Side-chain swaps in a minibinder for an AraC-family regulator

The binder covers a largely helical surface of its target, an AraC-family transcriptional regulator from Alphaproteobacteria. Aromatic and aliphatic side chains line this surface, with arginines and glutamates among them. All structures and outcomes below are computed predictions that no measurement has verified.

Target sequence: MGTVCEAIYADPADPRGSEAWGAELGMSGRTLARRFEAELGMSFRSWRRRLRLFKAIELLGGGMDVTQTAMELGYGSSSAFIYAFRTDMGCGPQTYMRGRMMSLVTR

Starting binder sequence: SELAEEILEYAEELKEEIDEATTGEEFDELFDKIDDMNAVVLTSPELSKKEKKFLKKLAEKLFKKLFFKVWRVFPERLRKRGKKKKKGKNR

The two are predicted to dock like this:
Amino acid sequence: MGTVCEAIYADPADPRGSEAWGAELGMSGRTLARRFEAELGMSFRSWRRRLRLFKAIELLGGGMDVTQTAMELGYGSSSAFIYAFRTDMGCGPQTYMRGRMMSLVTR
Amino acid sequence: SELAEEILEYAEELKEEIDEATTGEEFDELFDKIDDMNAVVLTSPELSKKEKKFLKKLAEKLFKKLFFKVWRVFPERLRKRGKKKKKGKNR
């Protein structure tokens, strides 16, 4: 039963997991997104993006550069990745990775 | 190390918060906390290789726990549509 979620987890750039989940629930991807936010108070897009961000942190922390990280996660450019990261996290990816050491205990 | 112990304590608290979370705002906050933990683990020079390996897996486990929780709760709430928990609950 968790196979659809496992598939999404394994390939954050591929929307096929979302389509399979919608089909399993008897609805279109658009209807899925609408109901997801209505029921959970969190958008489906935001939930999917959390996976991408977590994977980004792993890749960057492992030494992958920003451009390669963006491509690995299915962004069309490093600029698109940086923009998305900054929008969600409040700062760019390199700033975020360095700045977290100071704040963990207080958060 | 001392930092490793602090991170472990943070992670134990997150496990409980994930189990108790019910709102999108709580989910968002927990995702932020897990991301912060993972970033600290991956970039900290104070952690040994062994400590980093262990804490990295722990951060991944916490993320997966929360990610799959949201997946599990959605179809459950679809069937139980009656009312929605208040977003951003202050407790």

The 91-residue binder meets the target mainly through its second and third helices. Each mutant is made from, and compared with, the baseline, meaning the best design so far.

1. Problem: What does F63M do in binder helix 3? Solution: The mutant is predicted to bind far worse. Binder Phe63 lies against target Tyr9, Arg50, Leu51 and Phe54. With methionine there, the binder cannot be placed reliably, so its new contacts are unknown. A flexible chain probably substitutes poorly for a flat ring among these aromatic neighbours.

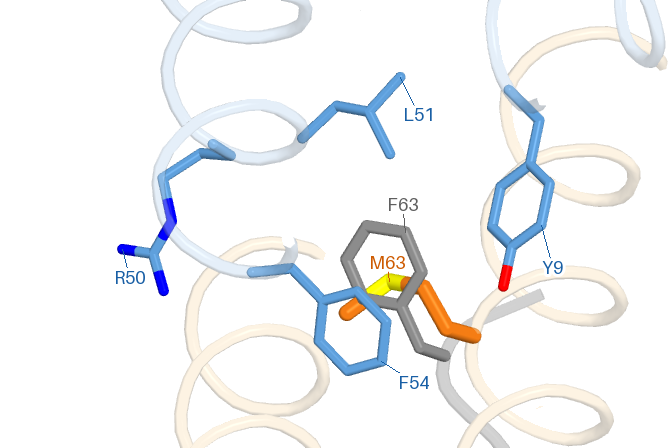
F63M with target Tyr9, Arg50, Leu51 and Phe54, showing the old side chain in gray, the new in orange and target residues in blue. Each close-up shows one of several predicted models, with close polar atoms joined by dashes; the text counts only contacts that most of the models share.

2. Problem: How do F31L, F63W and F67W fare together? Solution: Predicted affinity is far lower. In the baseline, all three phenylalanines gather around the target helix bearing Trp47, Arg50, Leu51 and Phe54. The mutant has no dependable binding arrangement. Shrinking one side chain while enlarging two may spoil a close fit, but no single swap can be blamed.

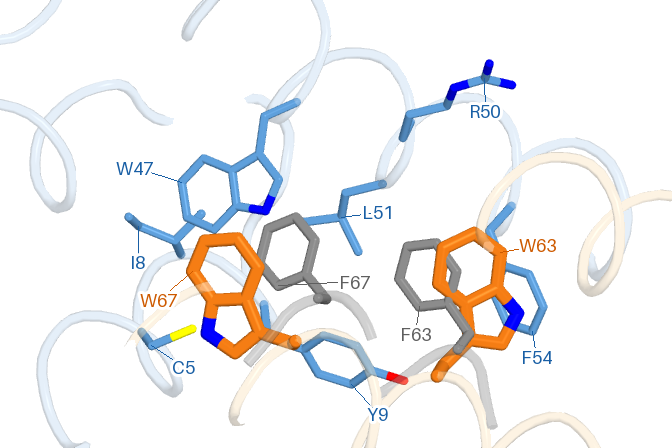
F67W and F63W laid onto the earlier design's pose, near target Tyr9, Trp47, Leu51 and Phe54.

3. Problem: What follows from F27R, D28Y and A39S in helix 2? Solution: The combination is predicted to be severely damaging. Binder Phe27 originally touches target Met42, Asp28 forms a salt bridge with target Arg50, and Ala39 rests on target Met97 and Arg100. No trustworthy complex emerges for the mutant, possibly because it gives up both nonpolar packing and a charge pair.

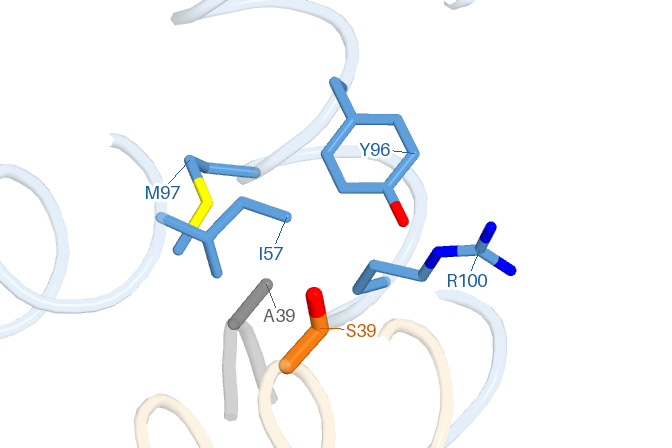
A39S beside target Ile57, Tyr96, Met97 and Arg100.

4. Problem: What is the effect of D36A in helix 2? Solution: This mutant is predicted to bind better and becomes the baseline. Binder Asp36 has a salt bridge to target Arg100 and hydrogen bonds to Tyr96; alanine keeps only the backbone hydrogen bond to Tyr96. Lost contacts do not explain a gain. Alanine's preference for helices, or the cost of stripping water from aspartate, might.

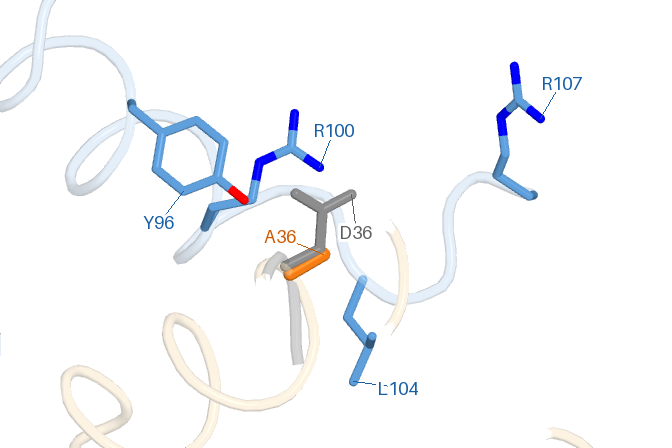
D36A with target Tyr96, Arg100 and Leu104.

5. Problem: How does F31L fare alone? Solution: It is predicted to bind far worse. Phe31, in binder helix 2, contacts target Met42 and Arg50, whereas Leu31 meets Phe54 and Ile57 with the binder docked differently. The ring seems to help hold the original arrangement in a way that a branched side chain cannot.

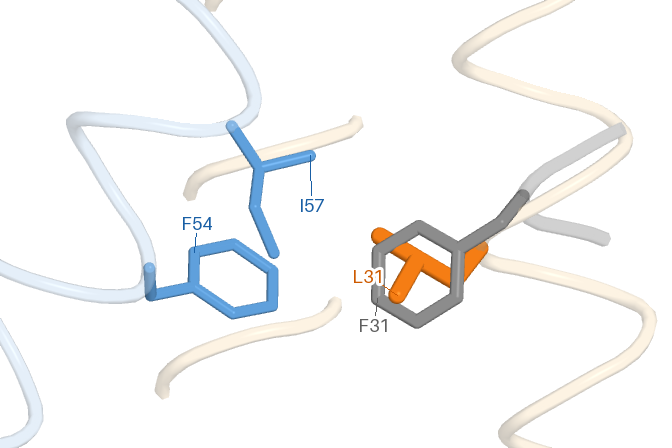
F31L near target Phe54 and Ile57, with the old binder laid onto the new pose.

6. Problem: What happens with M37D, V70Y and F74W? Solution: Predicted affinity falls sharply. Binder Met37 only grazes target Leu104, but Val70 sits against target Phe36 and Trp47, and Phe74 against a patch including Leu32, Phe36 and Leu40. The mutant sits differently, and none of the new residues holds a lasting contact. Crowding by the larger rings is one possible cause.

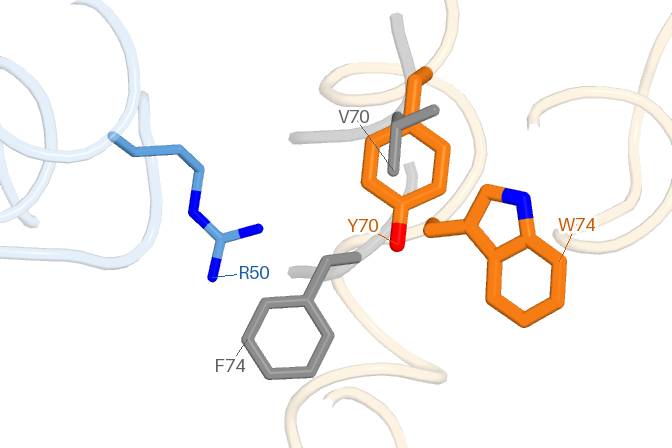
F74W and V70Y with target Arg50, the old binder laid onto the new pose.

7. Problem: What do D28E, D35M and P75E do together? Solution: They are predicted to be advantageous, and all three join D36A in the baseline. Binder Glu28 retains the salt bridge to target Arg50, reaches Met42 and hydrogen bonds to Ser46. Met35 gives up aspartate's bridge to Arg50 but adds target Leu53 and Phe54 to its contacts with Ile57 and Met89, a nonpolar patch that plausibly suits methionine. Glu75 newly touches target Met1 and replaces a proline that may strain helix 3. Their separate contributions are unknown.

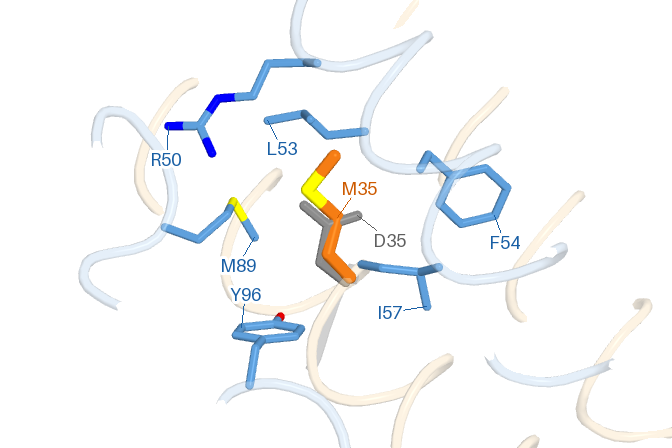
D35M among target Arg50, Leu53, Phe54, Ile57 and Met89.

8. Problem: How does a mutant with F31Y, E75D and R79Y compare? Solution: It is predicted to bind worse. Binder Tyr31 hydrogen bonds to target Trp47 and stays against Arg50, but loses phenylalanine's packing with Met42 and Trp47. Binder positions 75 and 79 both lose touch with target Met1, which Arg79 only brushes. The added hydroxyl may unsettle the ring, although the other swaps could contribute.

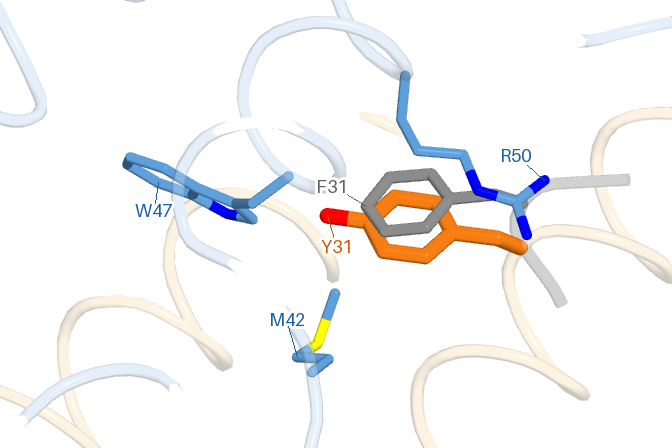
F31Y with target Met42, Trp47 and Arg50.

9. Problem: What comes of Y10V, E28Q and L78E? Solution: Predicted affinity is about the same, so the baseline stands. Binder Val10 still touches target Leu104. Gln28 keeps target Met42 but loses the bonds to Ser46 and Arg50, while Glu78 gains a salt bridge to target Arg35 close to the like-charged Glu39. These changes may cancel, or each may matter little.

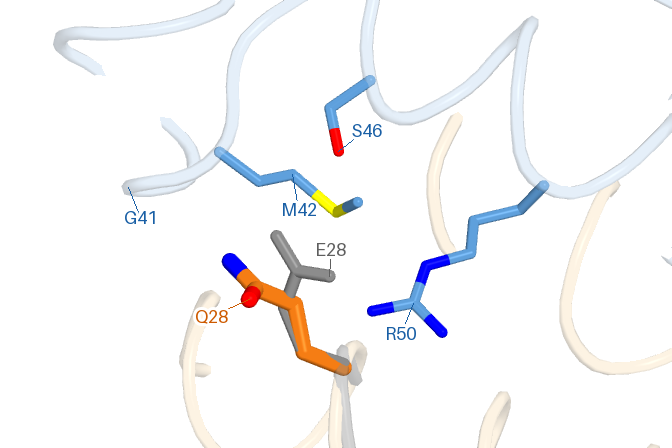
E28Q beside target Met42, Ser46 and Arg50.

10. Problem: What is the result of V40Y, K64L and F74M? Solution: The set is predicted to be damaging. Binder Tyr40 keeps valine's partners, but Leu64 loses lysine's contact with target Tyr9. Met74 holds target Phe36 and Leu40 while letting go of Leu32, Arg35 and Glu39. Binder Phe67 and Phe68 also part from Tyr9, so thinner packing along helix 3 is a likely cause.

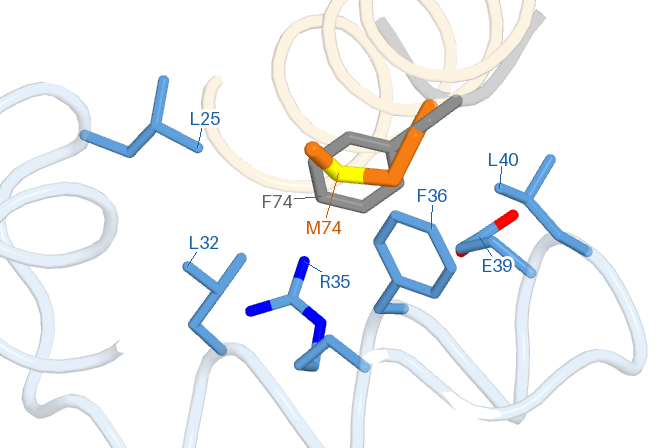
F74M among target Leu32, Arg35, Phe36, Glu39 and Leu40.

11. Problem: What does L78M do in helix 3? Solution: The swap is predicted to be tolerated, with no clear gain, and is not kept. Binder Met78 lies against target Arg35 just as leucine does, suggesting that this contact needs no exact shape.

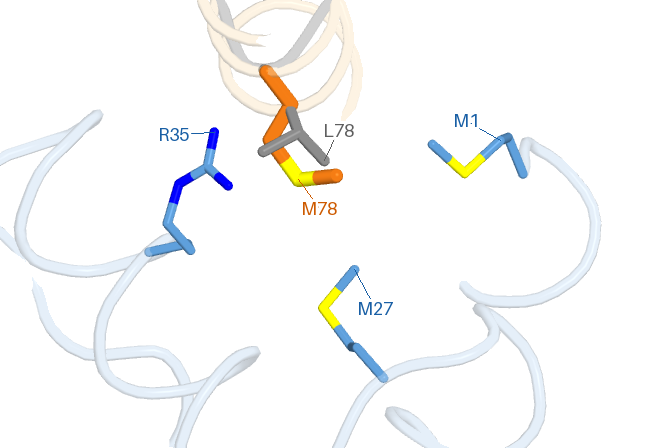
L78M with target Met1, Met27 and Arg35.

12. Problem: How do M35S, F63M and F67Q fare? Solution: Predicted affinity is lower. Binder Ser35 only skims the nonpolar patch that Met35 covers, and Met63 loses target Arg50. Gln67 hydrogen bonds to target Trp47 and touches Leu51, but lacks the ring's contacts with Cys5, Ile8 and Tyr9. Each swap reduces packing, which probably accounts for the joint result.

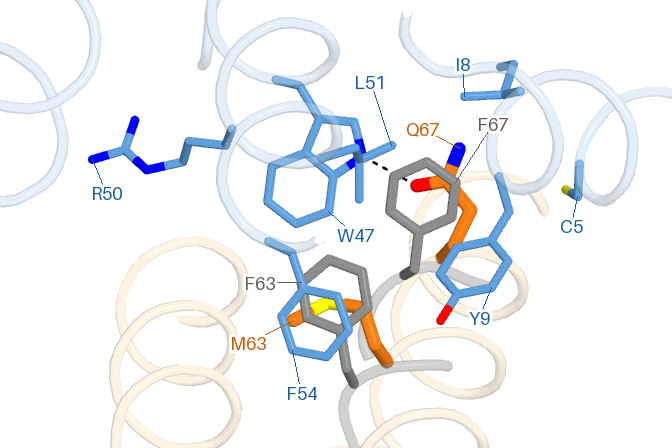
F67Q and F63M near target Cys5, Tyr9, Trp47, Leu51 and Phe54.

13. Problem: What happens with Y10R, V40I and L78I? Solution: The mutant is predicted to bind about as well as the baseline, which stays. Binder Arg10 loses target Leu104, Ile40 keeps Leu104 but leaves Arg100 and Met101, and Ile78 has only a faint contact with target Arg35 and Met27. These outlying contacts appear to contribute little.

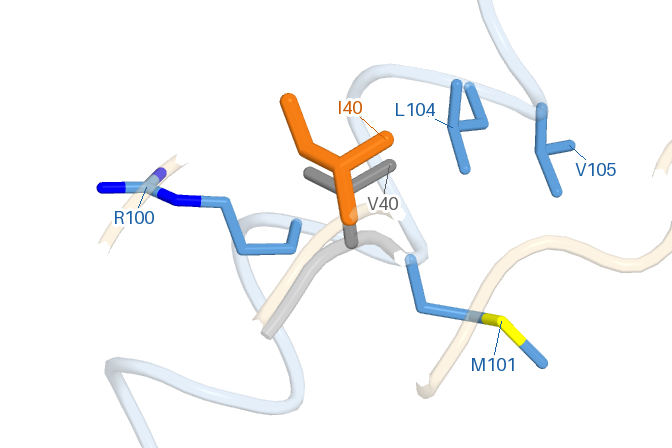
V40I beside target Arg100, Met101 and Leu104.

14. Problem: What follows from F31Y, A39D and R77L? Solution: This mutant is predicted to bind worse. Binder Tyr31 hydrogen bonds to the backbone of target Arg50 but loses Met42 and Trp47. Asp39 trades alanine's packing against target Tyr96, Met97 and Arg100 for a hydrogen bond to Tyr96, and Leu77 cannot make arginine's bond to the backbone of target Glu39. Binder Glu28 also loses its salt bridge. The new polar contacts apparently do not repay these losses.

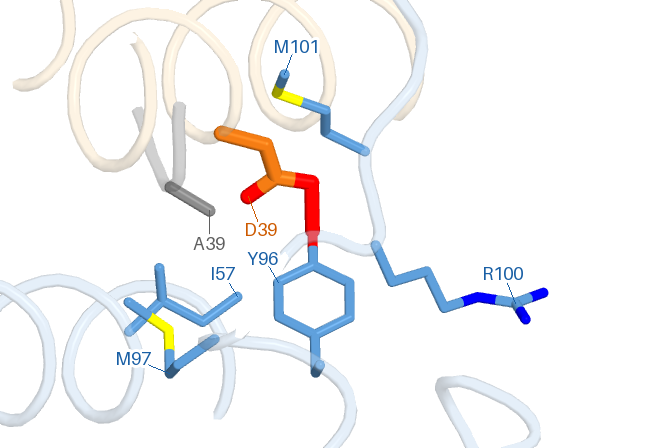
A39D with target Tyr96, Met97 and Arg100.

15. Problem: What do E28D, L42M and F67V do together? Solution: Predicted affinity is far lower. Binder Asp28 keeps only the bridge to target Arg50, and binder Met42 loses leucine's contact with target Ile57. Val67 still touches target Tyr9, Trp47 and Leu51, but not Cys5 or Ile8, and the backbone hydrogen bond to Trp47 disappears. An underfilled site at position 67 is plausible, though this mutant does not isolate it.

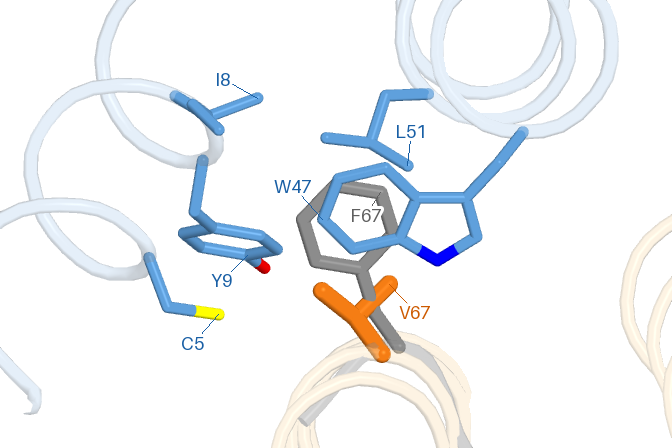
F67V among target Cys5, Ile8, Tyr9, Trp47 and Leu51.

16. Problem: What is the effect of V73A in helix 3? Solution: Predicted affinity is essentially unchanged, and the baseline is retained. Binder Val73 rests on target Leu40, which the shorter alanine scarcely reaches. The contact seems dispensable, perhaps because binder Phe74 also covers Leu40.

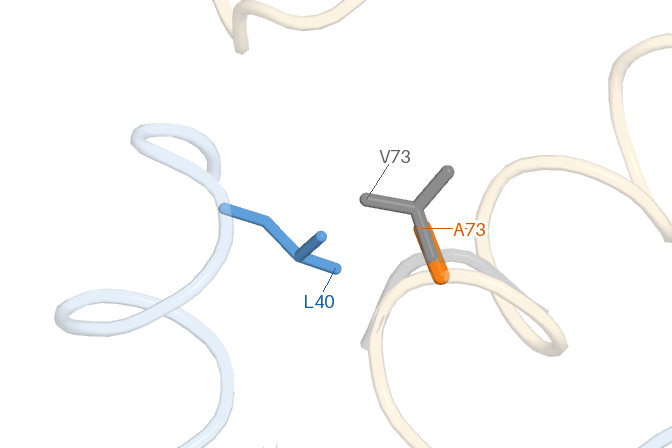
V73A beside target Leu40.

17. Problem: How does P45T fare in the loop after helix 2? Solution: It is predicted to be tolerated, without an advantage, and is not carried forward. Binder Pro45 touches target Met101, whereas threonine finds no stable partner. The same contact vanishes in several neutral mutants, so it is probably minor.

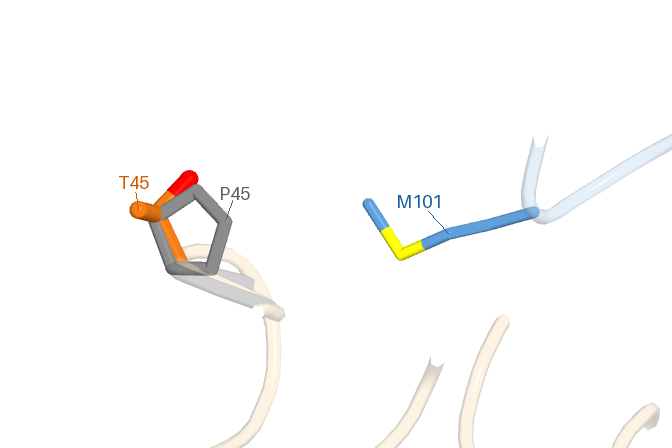
P45T beside target Met101.

The best design overall is mutant 7, which carries D28E, D35M, D36A and P75E. It is predicted to bind far better than the starting design, with a confidently modelled interface.

Final binder sequence: SELAEEILEYAEELKEEIDEATTGEEFEELFDKIMAMNAVVLTSPELSKKEKKFLKKLAEKLFKKLFFKVWRVFEERLRKRGKKKKKGKNR

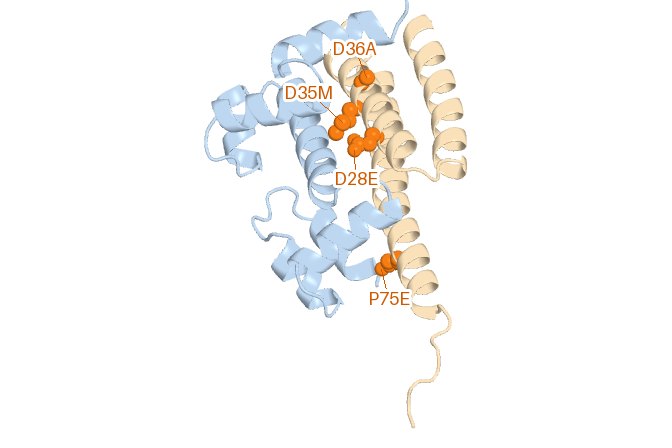
The final complex, with the target in pale blue, the binder in pale orange and the side chains that differ from the start as orange spheres.

For this target, the predictions favor a core of phenylalanines at binder positions 31, 63, 67 and 74. The first three surround the target helix running through Trp47 to Phe54, and the fourth covers target Leu32, Phe36 and Leu40. Single swaps support Phe31 and Phe63, while the case for Phe67 and Phe74 rests on combined swaps. Around that core, the predictions favor alanine at 36 and, as a group, methionine at 35 against the nonpolar patch, glutamate at 28 near target Ser46 and Arg50, and glutamate at 75.

Binder positions 10, 45, 73 and 78 appear permissive. The predictions argue against shrinking, enlarging or adding polarity to the core rings, even where a hydrogen bond is gained. Less directly, they also disfavor polar residues at 39 and a bulky ring at 70.